Designing a minibinder for a YceI family protein: a worked handout

The target is a YceI family protein from Mucilaginibacter, possibly one domain of a longer chain. The binder is a 67-residue minibinder, changed a few residues at a time. Each candidate is built on the running best and compared with it. All structures and binding outcomes here are computed from models of the two chains together; none is measured, and whether any design really binds is unknown.

Target sequence: MKTKLILLSLLCLSQTILLAQKKVAIDTKTSLLKWTGHAEIGTYAPSGTLNLWEGVVYLKGDEITAALLTVDMKSMKQENSDLVNHLKSEDFFDVEKYSVSTIKINSIRNGKAYGQITMKNKTQAFECPIAITKTGGELSVTGKAIIDRTKYGIIYNSGSFFSGLGDHAIKNTFDVAFNIVVNL

Starting binder sequence: SLFESEKELEKFMNLYEKKHPKEFKEALKLAEKIAKKGVKNMTEEEQQQLISIQFDFYLAGKEDENQ

In silico complex, binder last:
């Protein structure tokens, strides 16, 4: 009881400027997420976009020390509407039930971000090489995350599971190329 | 701020405690440690831990609102 009030008080103080770090919102309109799937065999690699719903970074000077991003899974977009509808369905991302995916960045060191991704209510650790550039009061974080969908229970078209779908087998990994923008 | 109000923070903290009681006890241990030595003596690692805890509370609350 007492310790719970202490924690609440510490967290309330941290909402101001007590911590040595500044909290800055991610520019969700300028930031880009581009996903790419890959056929198991051949060169078919459909790509599309996703929108960030919200994001924050913590800064020590110009260095990012932590971040939280939420992705609007219903915003998934690609020119082939049949493909998108299938990816949004219960066979894949089930976006009506799991409309938000989250990325929690715990640390950045040696050119890599370390954290956790939550998709379809499953949480997996991840790490990702990133590049950070600063131009005219703007920080840009770029990179490509490689994500194994099967760790999130998405096994659709992973070979022998649904062989009746023919040569549409999809690799277990997909890519998300990102450009995350923060206005300083 | 990450939270709209102190009431929202408390609400999300309570939701997190319900879902993750073991992890919540670790957060309480951290709070006691910081209080005992004084907030001015908080380390950078402890600051990062508090930020991580805020994220956990926020996500627990937003997950509940999206149900």

The starting design is a bundle of three helices. Helices 1 and 2 lie against a greasy target helix, where binder Met13, Phe24 and Leu28 cover target Lys4 and Leu7. Helix 3 crosses the target's strands: binder Phe55 rests on target Val56, Tyr58, Ala66, Ala67, Leu68 and Lys104, while binder Asp56 forms a salt bridge with target Lys104. Binder Tyr58 hydrogen-bonds to target Glu54 and covers target Leu68.

Candidate 1. Problem: What happens with Leu9Ile/Glu63His, one substitution in helix 1 and one near the end of helix 3? Solution: The pair is predicted to strengthen binding and becomes the running best. Leu9 already packs against target Leu8 and Leu11; Ile9 keeps both and adds target Cys12 and Gln15. Glu63 has no steady target contact, whereas His63 packs on target Trp53, Thr70 and Val100. A likely reason is that the aromatic histidine suits the ring of Trp53 better than a charged glutamate, though the two substitutions are not separated.

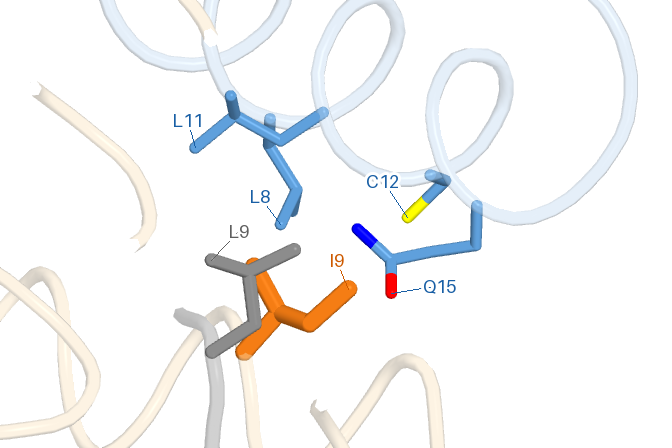
Close-up of Leu9Ile, with the old side chain in gray, the new one in orange and target residues Leu8, Leu11, Cys12 and Gln15 in blue. Only one of the repeated predictions is pictured each time, with dashes for its possible hydrogen bonds; the text follows the consensus of the predictions, so the two can differ.

Candidate 2. Problem: Can side chains be trimmed or reshaped at two contact sites, with Ile9Ala in helix 1 and Phe55Met in helix 3? Solution: Computed binding goes up, and this pair is carried forward. At the substituted sites the contacts actually shrink: Ala9 only brushes target Leu8 and Cys12, and Met55 keeps target Leu68 and Lys104 but gives up Val56, Tyr58 and Ala67. Nearby, binder His63 gains a hydrogen bond to target Thr102, which may be part of the benefit. Neither substitution can be credited alone.

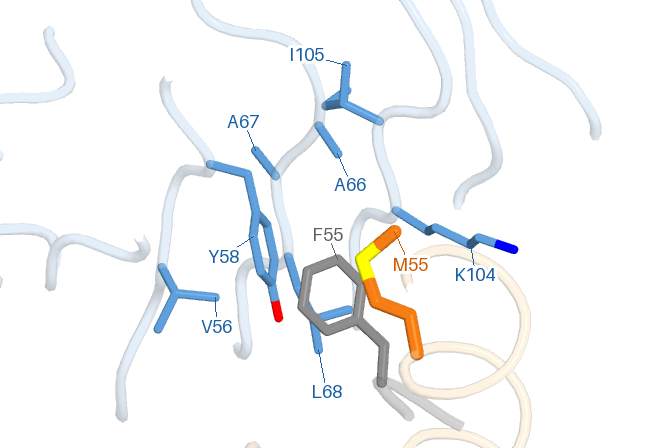
Close-up of Phe55Met beside target residues Val56, Tyr58, Ala66, Ala67, Leu68 and Lys104.

Candidate 3. Problem: Does helix 3 need an aromatic, polar-tipped residue at position 58, or will Tyr58Ile do? Solution: The substitution is predicted to weaken binding, so the running best stays. Tyr58 hydrogen-bonds to target Glu54 and packs on target Leu68; Ile58 retains only the Leu68 contact. Isoleucine has no polar group to offer the charged Glu54, which probably accounts for some of the loss. Binder Asn14 also loses its hydrogen bond to target Lys4.

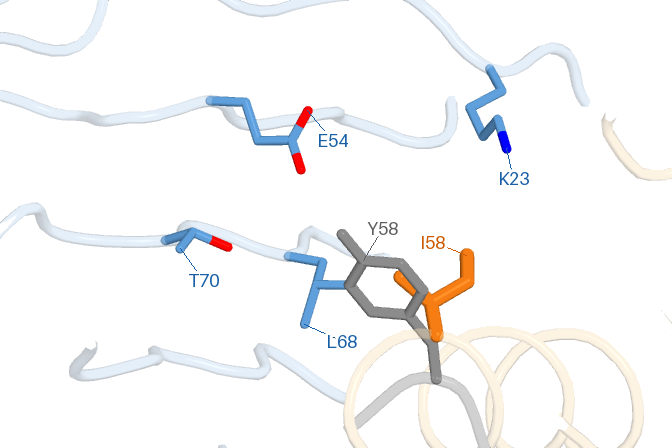
Close-up of Tyr58Ile beside target residues Lys23, Glu54, Leu68 and Thr70.

Candidate 4. Problem: How does the interface take altered charge, with Glu10Arg in helix 1 and Gln48Asp in helix 3? Solution: This pair is computed to be unfavorable and is set aside. Arg10 still packs on target Leu8, as Glu10 does. Asp48 keeps the hydrogen bond to target Gln21 but loses the one Gln48 makes to the backbone of target Thr65. The altered charges may be poorly placed here, but the contacts do not show which substitution matters more.

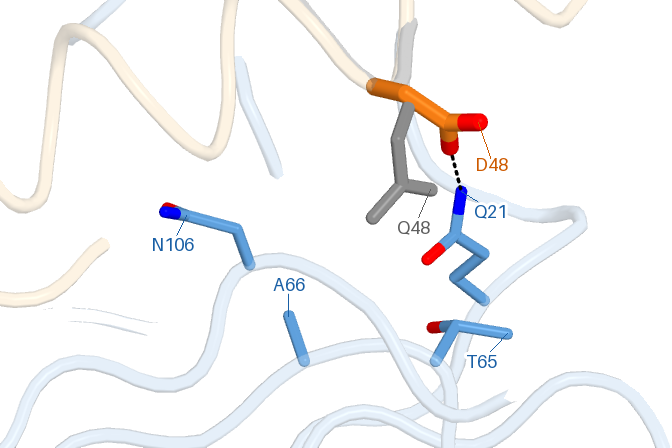
Close-up of Gln48Asp beside target residues Gln21, Thr65, Ala66 and Asn106.

Candidate 5. Problem: Leu59Ile, in helix 3, only moves a methyl group. Is that enough to matter? Solution: It is predicted to bind much better, and it becomes the running best. Leu59 packs on target Leu68, Thr102 and Lys104; Ile59 holds all three and adds target Thr118. Binder Met55 also gains target Ala66 and Ala67. The extra nonpolar contact plausibly helps, although so large a gain is more than these few contacts readily explain. As the only substitution, Leu59Ile earns the credit.

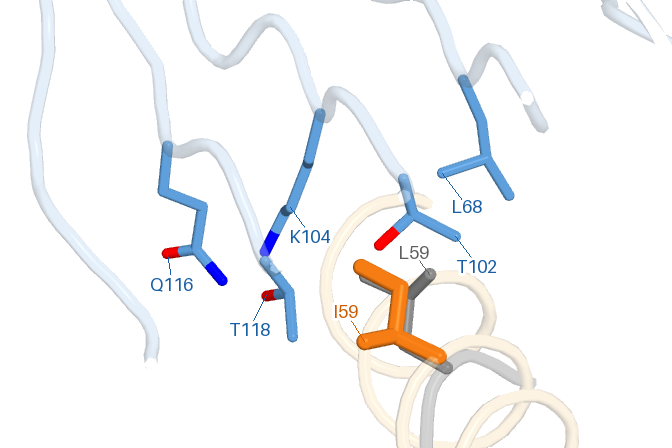
Close-up of Leu59Ile beside target residues Leu68, Thr102, Lys104, Gln116 and Thr118.

Candidate 6. Problem: What do Leu2Ile, in the N-terminal loop, and Ala35Phe, in helix 2, do together? Solution: The pair is predicted to be neutral, and the running best is unchanged. Leu2 packs on target Val56 and Leu68, while Ile2 makes only light contact with them and with target Lys23 and Tyr58. Phe35 rests on target Ile6 just as Ala35 does. The greasy character is kept at both sites, which fits the lack of change.

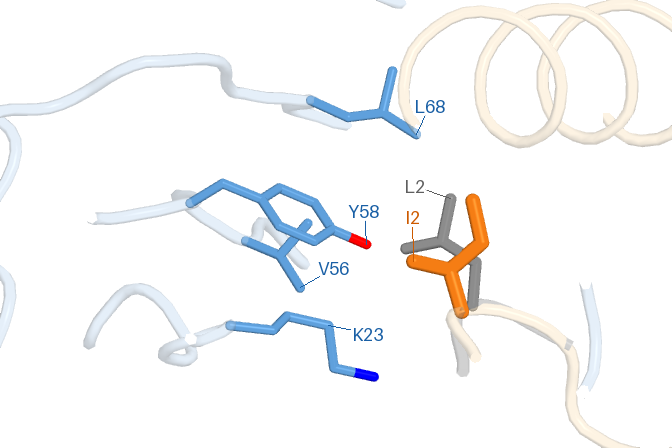
Close-up of Leu2Ile beside target residues Lys23, Val56, Tyr58 and Leu68.

Candidate 7. Problem: Does more bulk bring more binding? Leu2Trp/Ala31Tyr/Ala35Val/Gln67Ser enlarges three sites and shortens a fourth in the C-terminal loop. Solution: Computed binding goes down, and the running best stays. Yet Trp2 reaches target Gln15, Lys23, Val56, Tyr58 and Leu68, with a hydrogen bond to Tyr58. Tyr31 expands from target Leu7 alone to Ile6, Leu7 and Leu10, and bonds to the backbone of Ile6. Val35 only grazes target Ile6, and Ser67 loses a faint contact with target Lys97. Binder Ile34 and Leu50 lose their contacts with target Leu10 and Leu11, perhaps because the added bulk crowds them. The four effects cannot be separated.

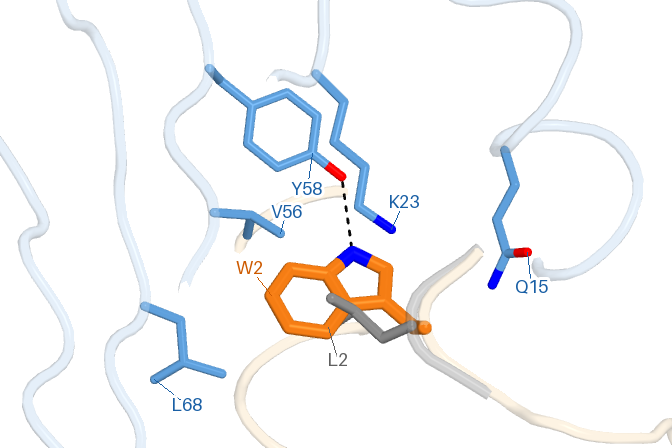
Close-up of Leu2Trp beside target residues Gln15, Lys23, Val56, Tyr58 and Leu68.

Candidate 8. Problem: Can a small polar residue serve at position 58? Tyr58Asn is tried with Met42Leu, a loop substitution. Solution: The pair is predicted to be deleterious and is not kept. Neither Met42 nor Leu42 steadily touches the target. Asn58 still packs on target Leu68 but lacks tyrosine's hydrogen bond to target Glu54, possibly because it is too short. The whole binder also shifts: binder Lys62 gains a salt bridge with Glu54, while Glu10 and Ala35 lose their contacts with target Leu8 and Ile6.

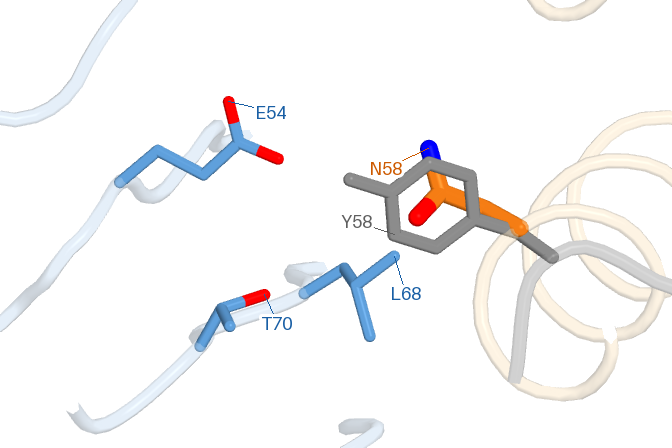
Close-up of Tyr58Asn beside target residues Glu54, Leu68 and Thr70.

Candidate 9. Problem: What follows from Glu6Leu/Val39Ile/Asp56Glu/Tyr58Arg, which spans helix 1, a loop and helix 3? Solution: It is predicted to bind far worse, and the running best stands. The model no longer places the binder reliably, so new contacts cannot be read. Before the change, Glu6 packs on target Cys12, Val39 grazes target Leu10 and Leu18, Asp56 pairs with target Lys104, and Tyr58 holds target Glu54 and Leu68. Arginine's charge is opposite to that of Glu54, so charge alone does not explain the collapse, and no single substitution can be blamed.

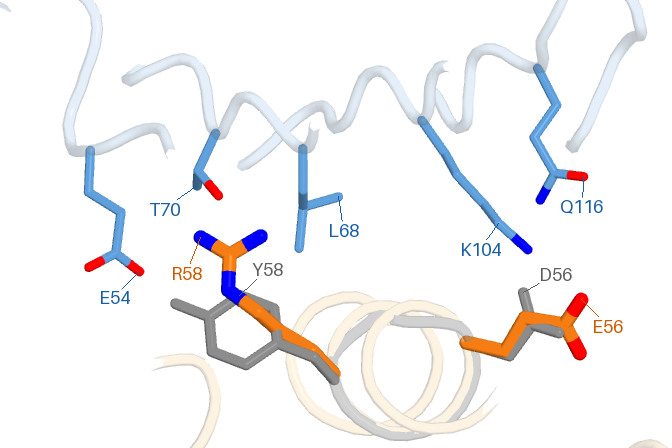
Close-up of Tyr58Arg and Asp56Glu, laid onto the earlier design's pose, beside target residues Glu54, Leu68, Thr70, Lys104 and Gln116.

Candidate 10. Problem: How do Glu6Ala, in helix 1, and Asp56Glu, in helix 3, behave as a pair? Solution: No real change is predicted, and the running best remains. Ala6 gives up the contact with target Cys12. Glu56 keeps the salt bridge with target Lys104, packs on it and adds a hydrogen bond to target Gln116. Elsewhere, binder Asn14 loses its bond to target Lys4, and the backbone of binder Ser52 loses its bond to Lys104. Keeping the negative charge at 56 probably helps hold the balance.

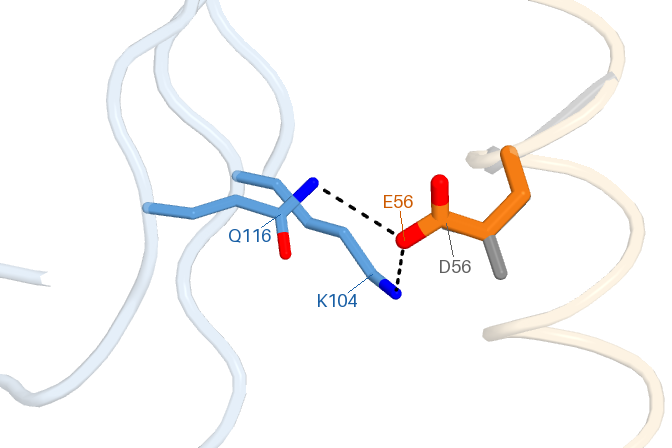
Close-up of Asp56Glu beside target residues Lys104 and Gln116.

Candidate 11. Problem: What does Glu8Gln/Gln48Asn/Lys62Leu/Asn66His do, with most of its substitutions toward the C-terminal end? Solution: The group is computed to be favorable and becomes the running best. Residue 8 has no steady target contact either way. Asn48 keeps the bond to target Gln21 but not the one to the Thr65 backbone. Lys62 barely reaches target Glu54, while Leu62 packs on target Thr70. Asn66 makes no steady contact; His66 packs on target Trp53 and Val100, and its backbone bonds to target Ser99. The new nonpolar and aromatic contacts are the likeliest source of the gain, but the four are untested singly.

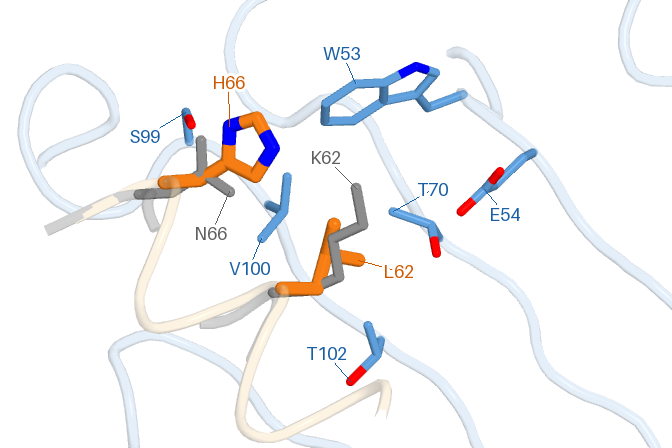
Close-up of Asn66His and Lys62Leu beside target residues Trp53, Glu54, Thr70, Ser99, Val100 and Thr102.

Candidate 12. Problem: Does the shape of the greasy side chain at position 34 matter, as tested by Ile34Leu in helix 2? Solution: The substitution is predicted to be neutral, and the running best is kept. Both residues pack on target Leu10, and they are alike in size and polarity. Around them, binder Phe3 and Gln54 gain target Leu11 while binder Ile53 loses it.

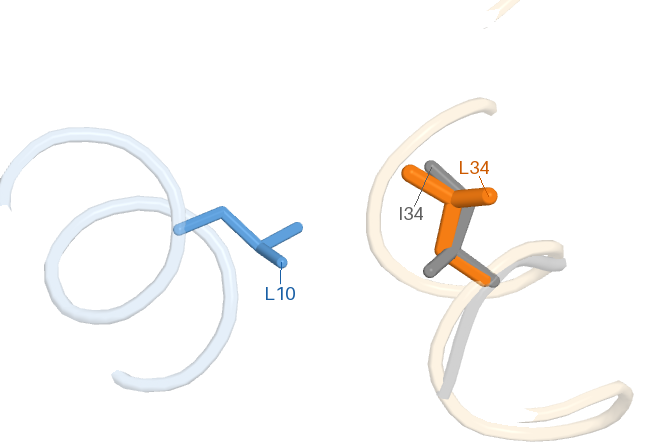
Close-up of Ile34Leu beside target residue Leu10.

Candidate 13. Problem: What if a greasy contact turns polar and a helix receives a proline, as in Leu28Ser/Phe57Pro? Solution: Binding is predicted to weaken severely, and the running best holds. No trustworthy placement emerges. Beforehand, Leu28 covers target Thr3, Lys4 and Leu7, and Phe57 packs on target Leu7 and Leu11. Small, polar serine cannot replace leucine's greasy surface, and proline tends to disrupt a helix; either could be responsible.

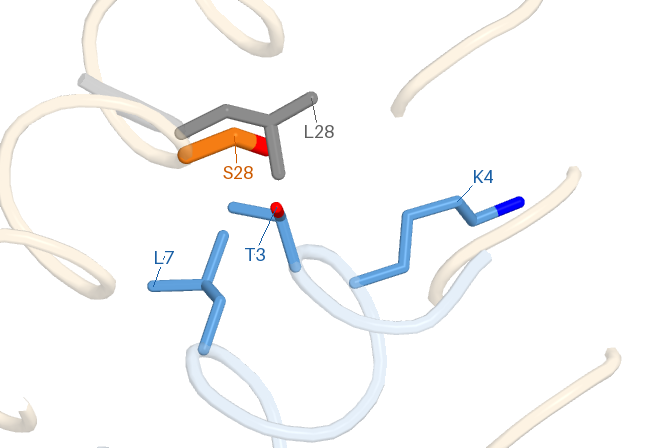
Close-up of Leu28Ser, laid onto the earlier design's pose, beside target residues Thr3, Lys4 and Leu7.

Candidate 14. Problem: Is there anything to gain from a slightly larger residue in helix 2, with Ala35Val alone? Solution: Computed binding is essentially level, so the running best is retained. Valine packs on target Ile6 as alanine does, a like-for-like nonpolar contact. Binder Leu50 loses its contact with target Leu10, with no visible penalty overall.

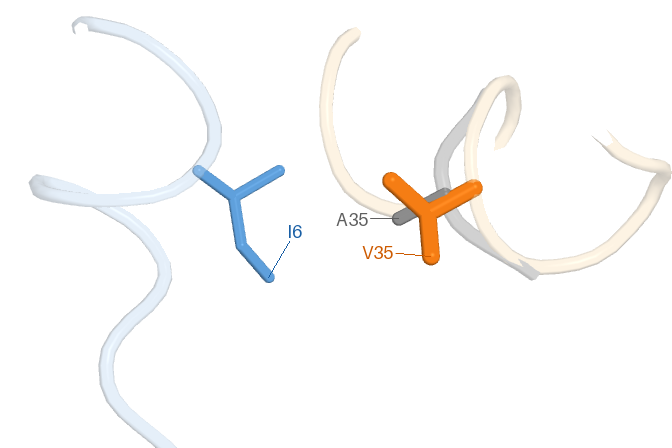
Close-up of Ala35Val beside target residue Ile6.

Candidate 15. Problem: How does the bundle respond to Ile34Val in helix 2 with Ile53Pro in helix 3? Solution: The pair is predicted to be strongly deleterious and is dropped. Again the binder has no dependable placement. Ile34 had packed on target Leu10 and Ile53 on target Leu11. Proline's disruption of helix 3 is the more likely cause, since valine is a mild change, but the pair does not prove it.

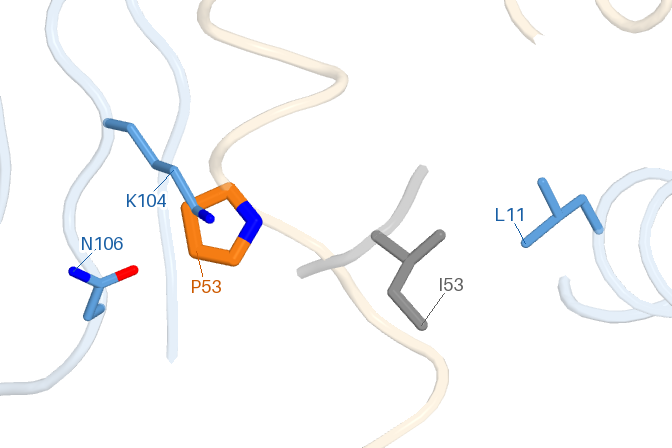
Close-up of Ile53Pro, laid onto the earlier design's pose, beside target residues Leu11, Lys104 and Asn106.

Candidate 16. Problem: What if a charge is reversed, with Glu17Lys in helix 1 alongside Glu32Gln in helix 2? Solution: The pair is predicted to be neutral, and the running best stays in place. Glu17 forms a salt bridge with target Lys4; Lys17 instead sets a like charge near it. Gln32 grazes target Thr3 just as Glu32 does. Binder Ser1 gains target Cys12, while Phe24 and Leu50 lose target Leu7 and Leu10. The contacts do not explain why losing the salt bridge costs so little.

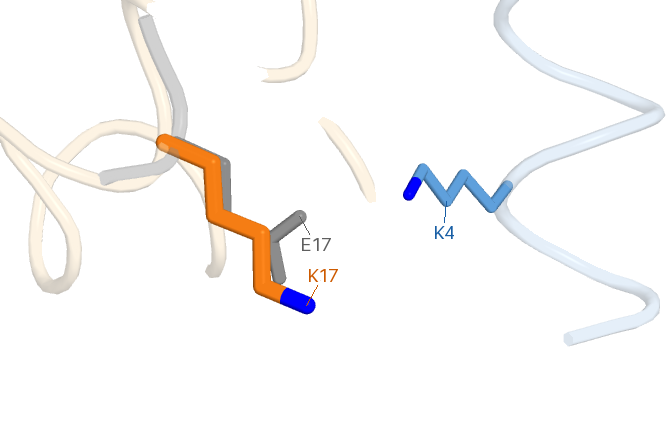
Close-up of Glu17Lys beside target residue Lys4.

The overall best is therefore candidate 11, predicted to bind far better than the starting design. It carries Glu8Gln, Leu9Ala, Gln48Asn, Phe55Met, Leu59Ile, Lys62Leu, Glu63His and Asn66His.

Final binder sequence: SLFESEKQAEKFMNLYEKKHPKEFKEALKLAEKIAKKGVKNMTEEEQNQLISIQMDFYIAGLHDEHQ

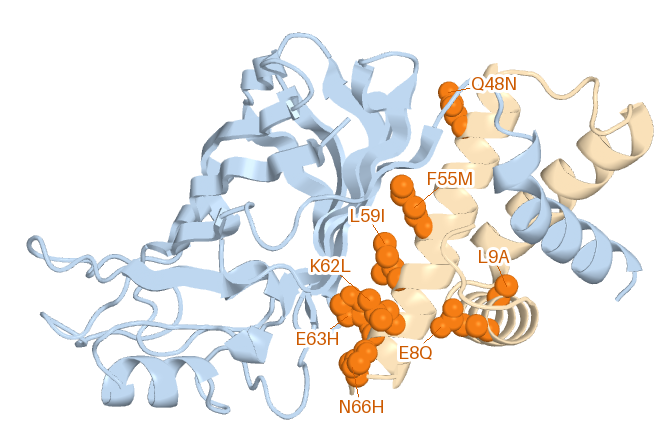
The whole final complex, with the target in pale blue, the binder in pale orange and the side chains that differ from the start as orange spheres.

What this target wants from a binder, as far as the predictions go, is a greasy face on helices 1 and 2 and a mixed one on helix 3. Against the target helix, binder Met13, Phe24, Leu28 and Ile34 supply nonpolar cover. Position 34 accepts leucine, and position 35 accepts valine. Serine at 28 appears only in a failed pair, so it is a suspect rather than a proven fault.

Along the strands, the predictions favor isoleucine at 59, the clearest single gain. Tyrosine is favored at 58, where isoleucine alone weakens binding and asparagine and arginine appear only in losing groups. An acidic residue at 56 suits target Lys104. Methionine at 55, leucine at 62 and histidine at 63 and 66 all belong to improved designs, though each arrived with other substitutions.

The predictions advise against proline at 53 or 57 in helix 3, and they urge caution with Glu10Arg and Gln48Asp, which fail together. Extra contacts are no guarantee either: the bulky group at 2, 31 and 35 gains several and is still predicted to bind worse.